# Side-chain swaps in a nanobody against a bacterial helix-turn-helix transcriptional regulator

The target, a bacterial helix-turn-helix transcriptional regulator: MNDPQIEQKLIQVGQRLKALRKAKGYTNYEQFAYEHNIGRAQYGRYEKGSDLRLSSLFKVLQAMDISPEEFFREGFEEIGKNDK

The starting nanobody, numbered sequentially like the target: QVQLQESGGGSVQPGGSLTLSCAASGYIDKDYYMGWFRQAPGKENEGVAAIIPIKGYTTYADSVKGRFTISRDNAKDTVYLRMNSLKPEDTAIYYCASFLPLSWKRLVDVYWGQGTQVTVSS

Here is the predicted structure of the unmutated complex.
């Protein structure tokens, strides 16, 4: 099932994960995943907007040392939505 | 090294139109956002429009919705900002950027262009 609005949110999650990883100094996503005992190929797909379980997301957020509240605070507004 | 080159700025009367272009040279990771930011005299830098790389989804600041359109030409690695119904408050230096956002005000790994002036006055 691929609702375009849901797909966009999954892409935004992946981009936020990539931004957080780089902000923590990891230029290589495989090294980040390896150091935190996360499947490397699977994590790479998360950054590309693949769907993931909440438990997998929370494990990644734990590795990023960020709360779920902080992770979702902004960046998920639908800026391009039609107001007319 | 990545370089972004803006073009298309200029002076127009209120209600006029301009199209800005941003051509990329060097390697840009296709997972990065590309977008436009602007800074008017005495004001903070603000986001204007961005395009989400994987599906080409676009996002706009409330102040420009319905008037500005961002698009990307993948064949030329060029991003465009078509600006219609220009107002004096759109006067600013417009910067192209390639970036990863933690938020729209907190960018990571950002590459900036040099900026192009847009002036809207009678």
């Amino acid at each position: 099932m691929n609702d375009p609005q849901i797909e966009q949110k999954l892409i935004q999650v992946g981009q936020r994960l990539k931004a957080l990883r780089k902000a923590k100094g990891y230029t290589n996503y495989e090294q980040f995943a390896y150091e935190h005992n996360i499947g490397r190929a699977q994590y790479g797909r998360y950054e590309k907007g693949s769907d993931l379980r909440l438990s997998s997301l929370f494990k990644v957020l734990q590795a990023m040392d960020i709360s779920p509240e902080e992770f979702f605070r902004e960046g998920f507004e639908e800026i391009g939505k039609n107001d007319k | 090294q990545v370089q972004l080159q803006e073009s298309g700025g200029g002076s127009v009367q209120p209600g006029g139109s301009l199209t800005l272009s941003c051509a990329a040279s060097g390697y840009i990771d296709k997972d990065y956002y590309m977008g436009w930011f602007r800074q008017a005299p005495g004001k903070e830098n603000e986001g204007v429009a961005a395009i989400i790389p994987i599906k080409g989804y676009t996002t706009y600041a409330d102040s420009v919705k319905g008037r500005f359109t961002i698009s990307r030409d993948n064949a030329k690695d060029t991003v465009y900002l078509r600006m219609n119904s220009l107002k004096p408050e759109d006067t600013a230096i417009y910067y192209c950027a390639s970036f990863l956002p933690l938020s729209w005000k907190r960018l990571v790994d950002v590459y900036w262009g040099q900026g192009t002036q847009v002036t809207v006055s009678s």

All structures and outcomes here were computed, and none was measured in a binding experiment.

Mutant 1. Y33G was predicted to impair binding severely, and the starting design remained the baseline. The nanobody's Y33, in CDR1, had rested against Q15 on a target helix. Glycine left no side chain to cover that surface, and the complex could no longer be modelled with confidence. The ring probably supported both the contact and the shape of the binding face.

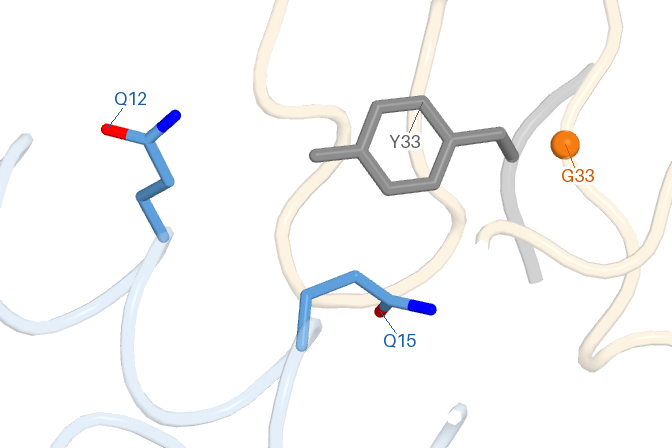
The Y33G swap near target Q12 and Q15, with the old side chain in gray, the new one in orange and target residues in blue. The close-ups each come from a single predicted structure, whose polar contacts are dashed; a bond that most other predictions lack is treated as absent in the text.

Mutant 2. The triple swap K55N/Y57N/T59I in CDR2 was predicted to impair binding and was dropped. In the baseline, K55 formed a salt bridge with target E7 and lay against I11, Y57 covered target Q8 and I11, and T59 met target I79. The mutant had no reliable placement. Short, polar asparagines may have covered I11 poorly, but the three swaps could not be judged separately.

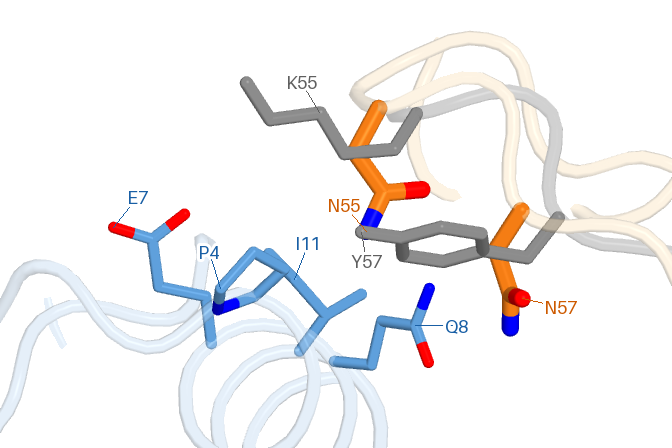
Y57N and K55N with target P4, E7, Q8 and I11.

Mutant 3. With Y33L, the prediction was for impaired binding, though less so than with glycine, and the baseline stood. Leucine offered hydrophobic bulk where tyrosine had met target Q15, yet no dependable pose emerged. This suggested that a branched side chain was an incomplete substitute for a broad, flat ring.

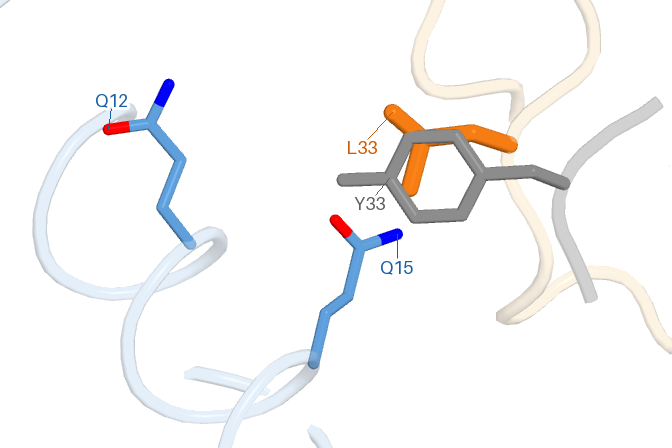
Y33L beside target Q12 and Q15.

Mutant 4. Y32E, in CDR1, was predicted to improve binding and became the baseline. The tyrosine had leaned on target K22 and hydrogen-bonded to it. Glutamate instead lay along target K18 and formed salt bridges with K18 and K22, a charge match that plausibly explained the gain. The nanobody's D31 gave up its own bridge to K18. In CDR2, K55 gained a hydrogen bond to the backbone of target K48, while T59 and the backbone of Y60 bonded to target E78.

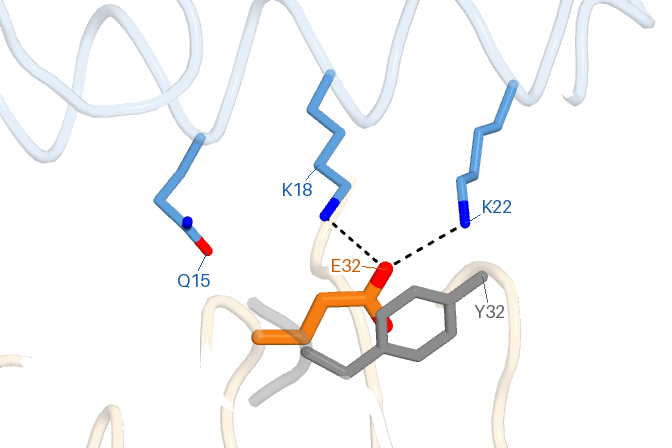
Y32E with target Q15, K18 and K22.

Mutant 5. K55G/K105S/V108I left predicted binding essentially unchanged and was not carried forward. Glycine at 55 lost the lysine's contact with target I11 and its hydrogen bond to the K48 backbone. In CDR3, serine at 105 only grazed target N82 and D83, as lysine had, while isoleucine at 108 settled against target A19, which valine had merely brushed. The loss and gain may have cancelled, or neither may have mattered much.

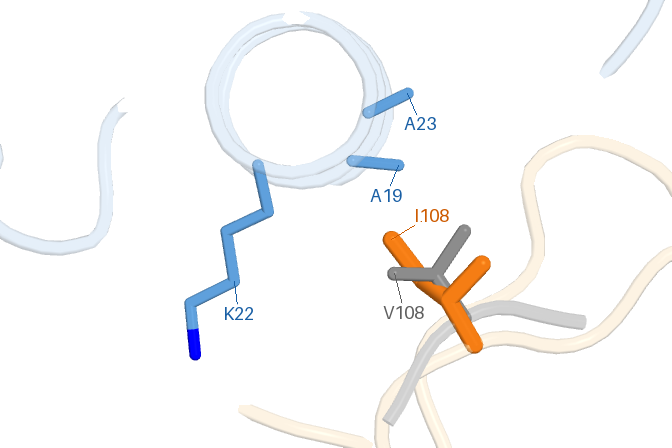
V108I near target A19, K22 and A23.

Mutant 6. K55G/P101V/K105G was predicted to improve binding, and all three swaps entered the baseline. G55 only skimmed target Q8 and I11, and G105 made no lasting contact. In CDR3, P101 had been in marginal contact with target A19, whereas V101 formed a backbone hydrogen bond to target Q15. Replacing proline frees a backbone NH and relaxes the loop, a plausible source of the gain, although P101V was never tested alone. The nanobody's D31 regained its salt bridge with target K18 but lost its bond to Q15 and approached the like-charged E47, and its E32 lost the bridge to K22.

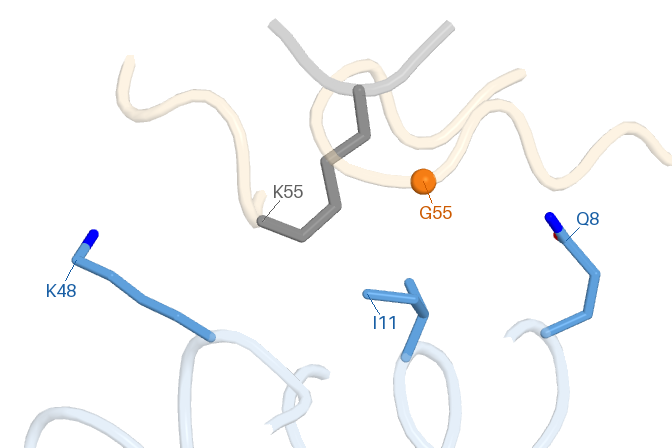
K55G with target Q8, I11 and K48.

Mutant 7. A large impairment of binding was predicted for Y57K, which was discarded. In this baseline, the CDR2 tyrosine lay across target Q8 and Q12 and hydrogen-bonded to Q12. Lysine reached the same glutamines but made no such bond. Its thin, flexible chain probably covered the helix less well than a rigid ring.

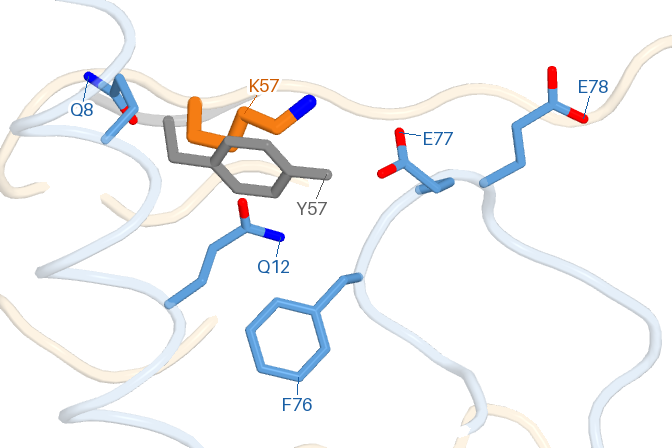
Y57K among target Q8, Q12, F76, E77 and E78.

Mutant 8. W104D was predicted to impair binding sharply and was not kept. The CDR3 tryptophan had nestled against E77 and I79 in a loop near the target's C-terminus and hydrogen-bonded to the E77 backbone. With aspartate, the pose became uncertain. The swap removed a large nonpolar surface and introduced a negative charge into an acidic neighbourhood, and either could have been costly.

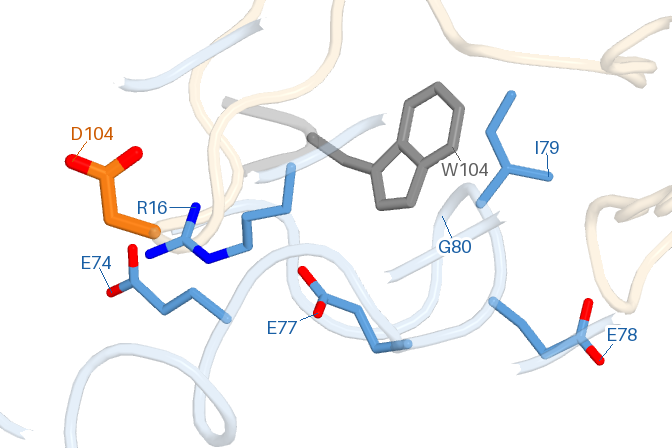
W104D laid onto the earlier design's pose, with target R16, E74, E77, E78, I79 and G80.

Mutant 9. G55K/L100I was predicted to improve binding and formed the next baseline. The restored lysine again lay against target I11 and bonded to the K48 backbone. In CDR3, I100 touched the same target residues as leucine had: Q15, K18, A19 and K22. The pose shifted, bringing the nanobody's Y57 onto target E7 and I11. Its D31 recovered the backbone bond to target Q15 and moved away from K18 and E47. The gain could have come from either swap or from the new seating they produced together.

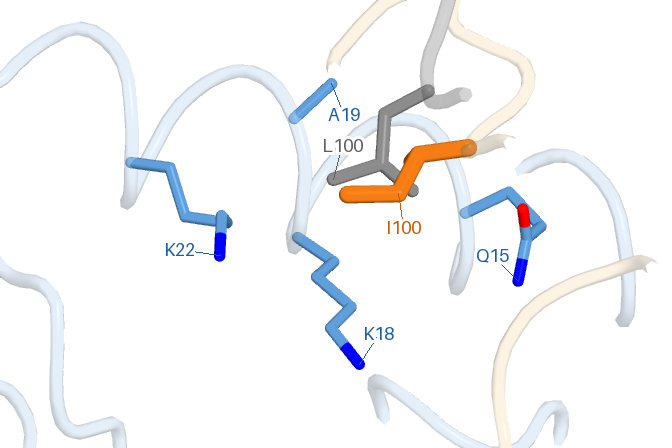
L100I with target Q15, K18, A19 and K22.

Mutant 10. Y33G, now made in the updated baseline, was again predicted to impair binding severely and was rejected. As in mutant 1, removing the ring that lay against target Q15 left no trustworthy pose. The swaps adopted in between had evidently not relieved the dependence on this tyrosine.

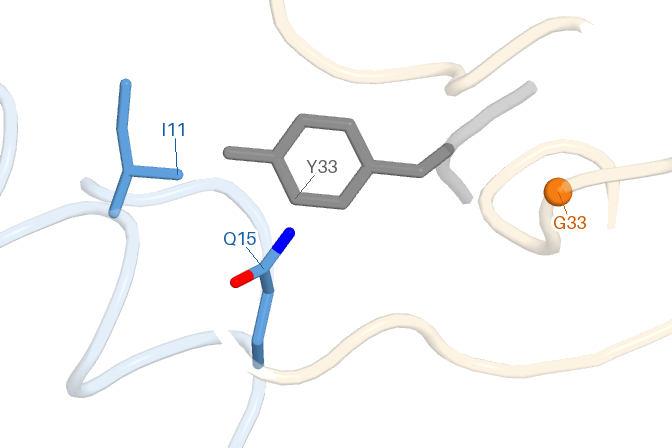
Y33G near target I11 and Q15.

Mutant 11. For D31G, the predicted result was greatly impaired binding, so aspartate stayed. This CDR1 side chain had rested against target K48 and formed a salt bridge with it. Glycine preserved the backbone hydrogen bond to target Q15 but lost the hold on K48. The acidic side chain therefore appeared to matter, though added loop flexibility may also have contributed.

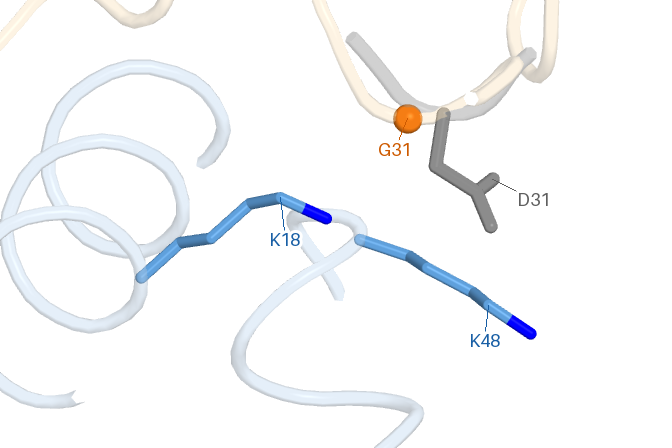
D31G with target K18 and K48.

Mutant 12. W104Y was predicted to impair binding substantially and was set aside. Tryptophan had spanned target E77, E78 and I79, but tyrosine retained only E77. Elsewhere, the nanobody's I52 lost target I11, V101 lost its backbone bond to Q12, and Y57 traded E7 for Q8. Taken with W104D, this suggested that the site needed the full breadth of the indole, which a smaller aromatic ring could not supply.

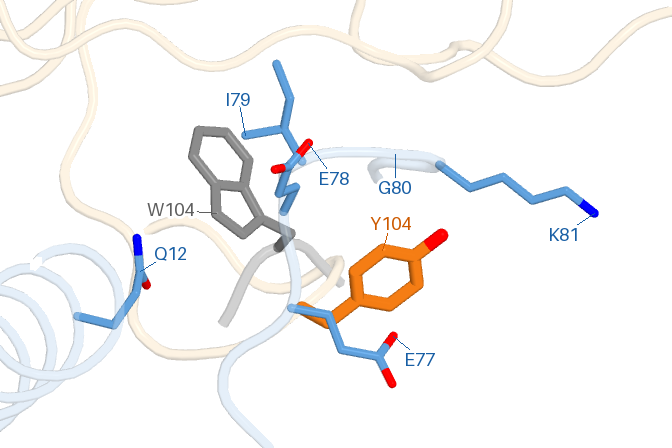
W104Y with target Q12, E77, E78, I79, G80 and K81.

Mutant 13. The pair D31Y/I52Y was predicted to impair binding heavily, leaving the baseline as it was. Y31 still touched target K48 and kept the backbone bond to Q15, but could not form a salt bridge. Y52, in CDR2, met target I11 as isoleucine had. Nearby, the nanobody's K55 exchanged its contacts with target I11 and K48 for a bridge to E7. The lost charge at 31 echoed D31G, although the extra bulk at 52 may have shared the blame.

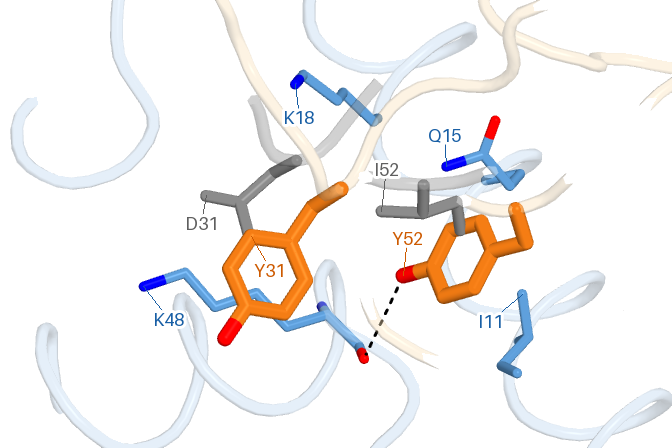
D31Y and I52Y with target I11, Q15, K18 and K48.

Mutant 14. Y57V was predicted to impair binding strongly and was not retained. Tyrosine had covered target E7 and I11, whereas valine made only glancing contact with E7, Q8 and I11. New contacts from the nanobody's Y33 to target I11, and from its T58 backbone to Q8, did not compensate. With both a long chain and a short, branched one faring badly, the position seemed to favor a broad ring.

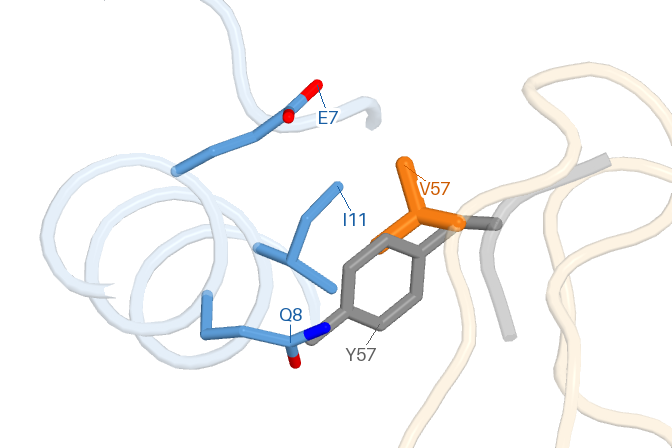
Y57V beside target E7, Q8 and I11.

Mutant 15. The prediction for F99N, in CDR3, was a major impairment of binding, and phenylalanine stayed. Direct contacts explained little, since F99 had scarcely reached target Q15 and asparagine made no stable contact. The pose moved, however. The nanobody's I100 lost target Q15, K55 lost its bond to the K48 backbone, and framework D62 lost a salt bridge with K81, although E32 regained its bridge to K22. F99 may have braced the binding loops from within.

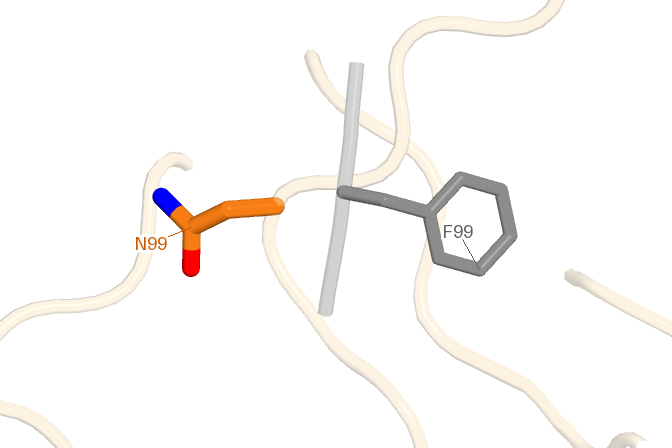
F99N with the old binder laid onto the new pose, and no target residue close enough to be drawn.

Mutant 16. R106Y was predicted to impair binding and was dropped. The CDR3 arginine had formed a salt bridge with E74 in the target's loop, and tyrosine found no consistent partner. The nanobody's S103 also lost its hydrogen bond and contact with E74, coming to rest against target G75. The positive charge probably helped secure this part of CDR3 to the acidic loop.

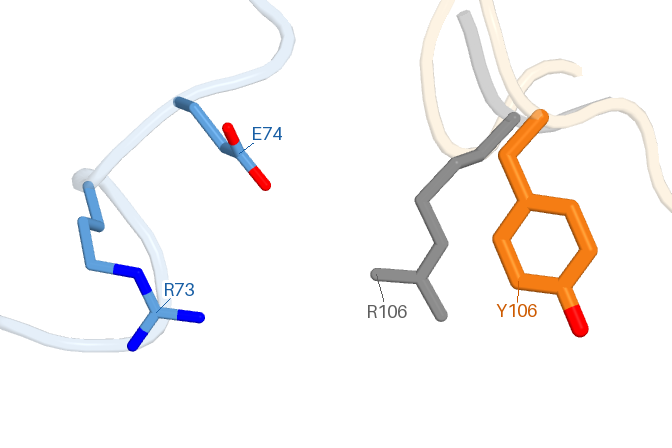
R106Y near target R73 and E74.

Mutant 17. Together, Y33V/K55A/S103G were predicted to impair binding drastically, and none was adopted. The swaps removed the ring against target Q15, the lysine that reached target I11 and K48, and the hydroxyl that bonded to target E74. No convincing pose resulted. Earlier mutants made position 33 the likeliest cause, but its share was not isolated here.

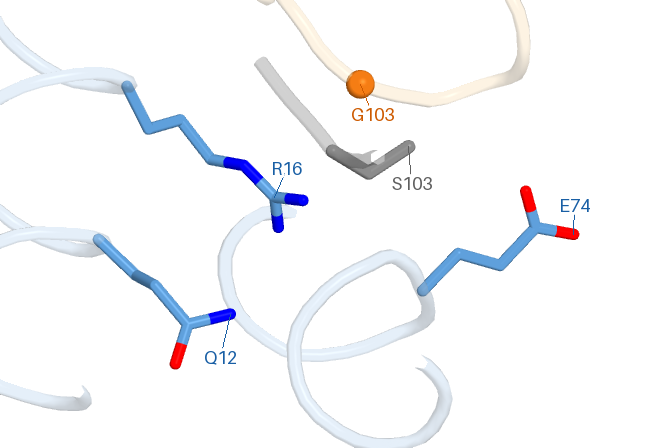
S103G with target Q12, R16 and E74.

Mutant 18. Y33F/V101F/L102Q was predicted to impair binding greatly and was rejected. F33 kept the contact with target Q15 and added I11. F101 lay against target Q12 but lost the backbone bond to it, keeping the one to Q15. In the baseline, L102 had rested on target R16, A19 and L20, with backbone bonds to Q12 and R16, whereas glutamine retained only the contact with R16. The loss of these bonds suggested that CDR3 was poorly seated, though no single swap could be held responsible.

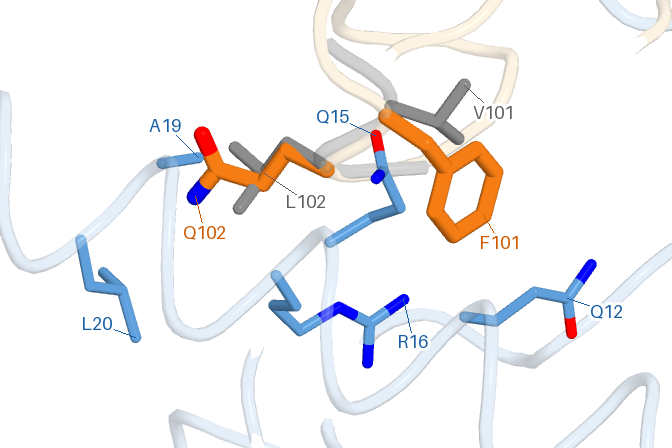
L102Q and V101F with target Q12, Q15, R16, A19 and L20.

Mutant 19. L102K was predicted to make no appreciable difference to binding, and leucine was kept. Lysine preserved the backbone hydrogen bonds to target Q12 and R16 and still touched A19, while giving up the packing against R16 and L20. Set beside mutant 18, this suggested that the backbone bonds at 102 counted for more than leucine's full hydrophobic contact.

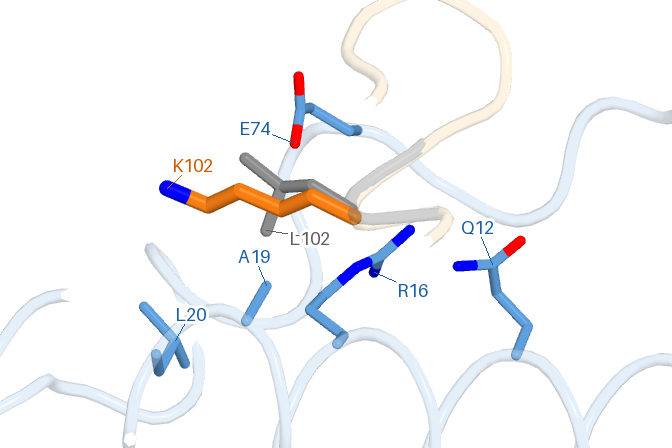
L102K with target Q12, R16, A19, L20 and E74.

The best design was mutant 9, which differed from the start by Y32E/L100I/P101V/K105G, with K55 removed and later restored. It was predicted to bind far better than the starting nanobody, and its interface was modelled with confidence.

The final sequence: QVQLQESGGGSVQPGGSLTLSCAASGYIDKDEYMGWFRQAPGKENEGVAAIIPIKGYTTYADSVKGRFTISRDNAKDTVYLRMNSLKPEDTAIYYCASFIVLSWGRLVDVYWGQGTQVTVSS

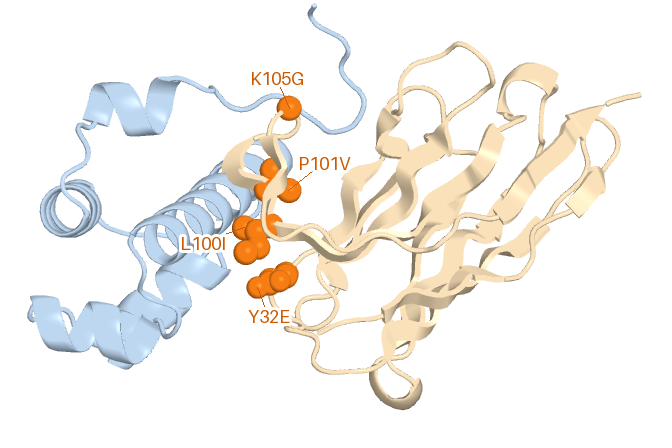
The whole final complex, with the target in pale blue, the binder in pale orange and the side chains that differ from the start as orange spheres.

Against this target, the predictions favored a binder that gripped both the helix running through E7 to K22 and the loop from E74 to I79. The target's lysines suited acidic CDR1 side chains, with D31 facing K48 and E32 facing K18. The nanobody's D29 and D109 also bridged to target K18 and K22, but were never varied. The helix surface favored tyrosines, with Y33 against target Q15 and Y57 over target E7 and I11. The target's loop favored the full tryptophan at nanobody position 104, across E77 to I79, and an arginine at 106 opposite E74.

In CDR3, the favored arrangement placed I100 against the helix and let the backbone of residues 101 and 102 hydrogen-bond to target Q12, Q15 and R16. Isoleucine at 100, valine at 101 and glycine at 105 arrived only in combinations, so their separate worth remained uncertain. Nanobody positions 55, 102 and 105 appeared to allow some variation. The predictions argued against non-aromatic residues at 33 or 57, a smaller side chain at 104, removal of the charge at 31 or 106, and a small polar replacement for F99, which mattered despite making almost no contact with the target.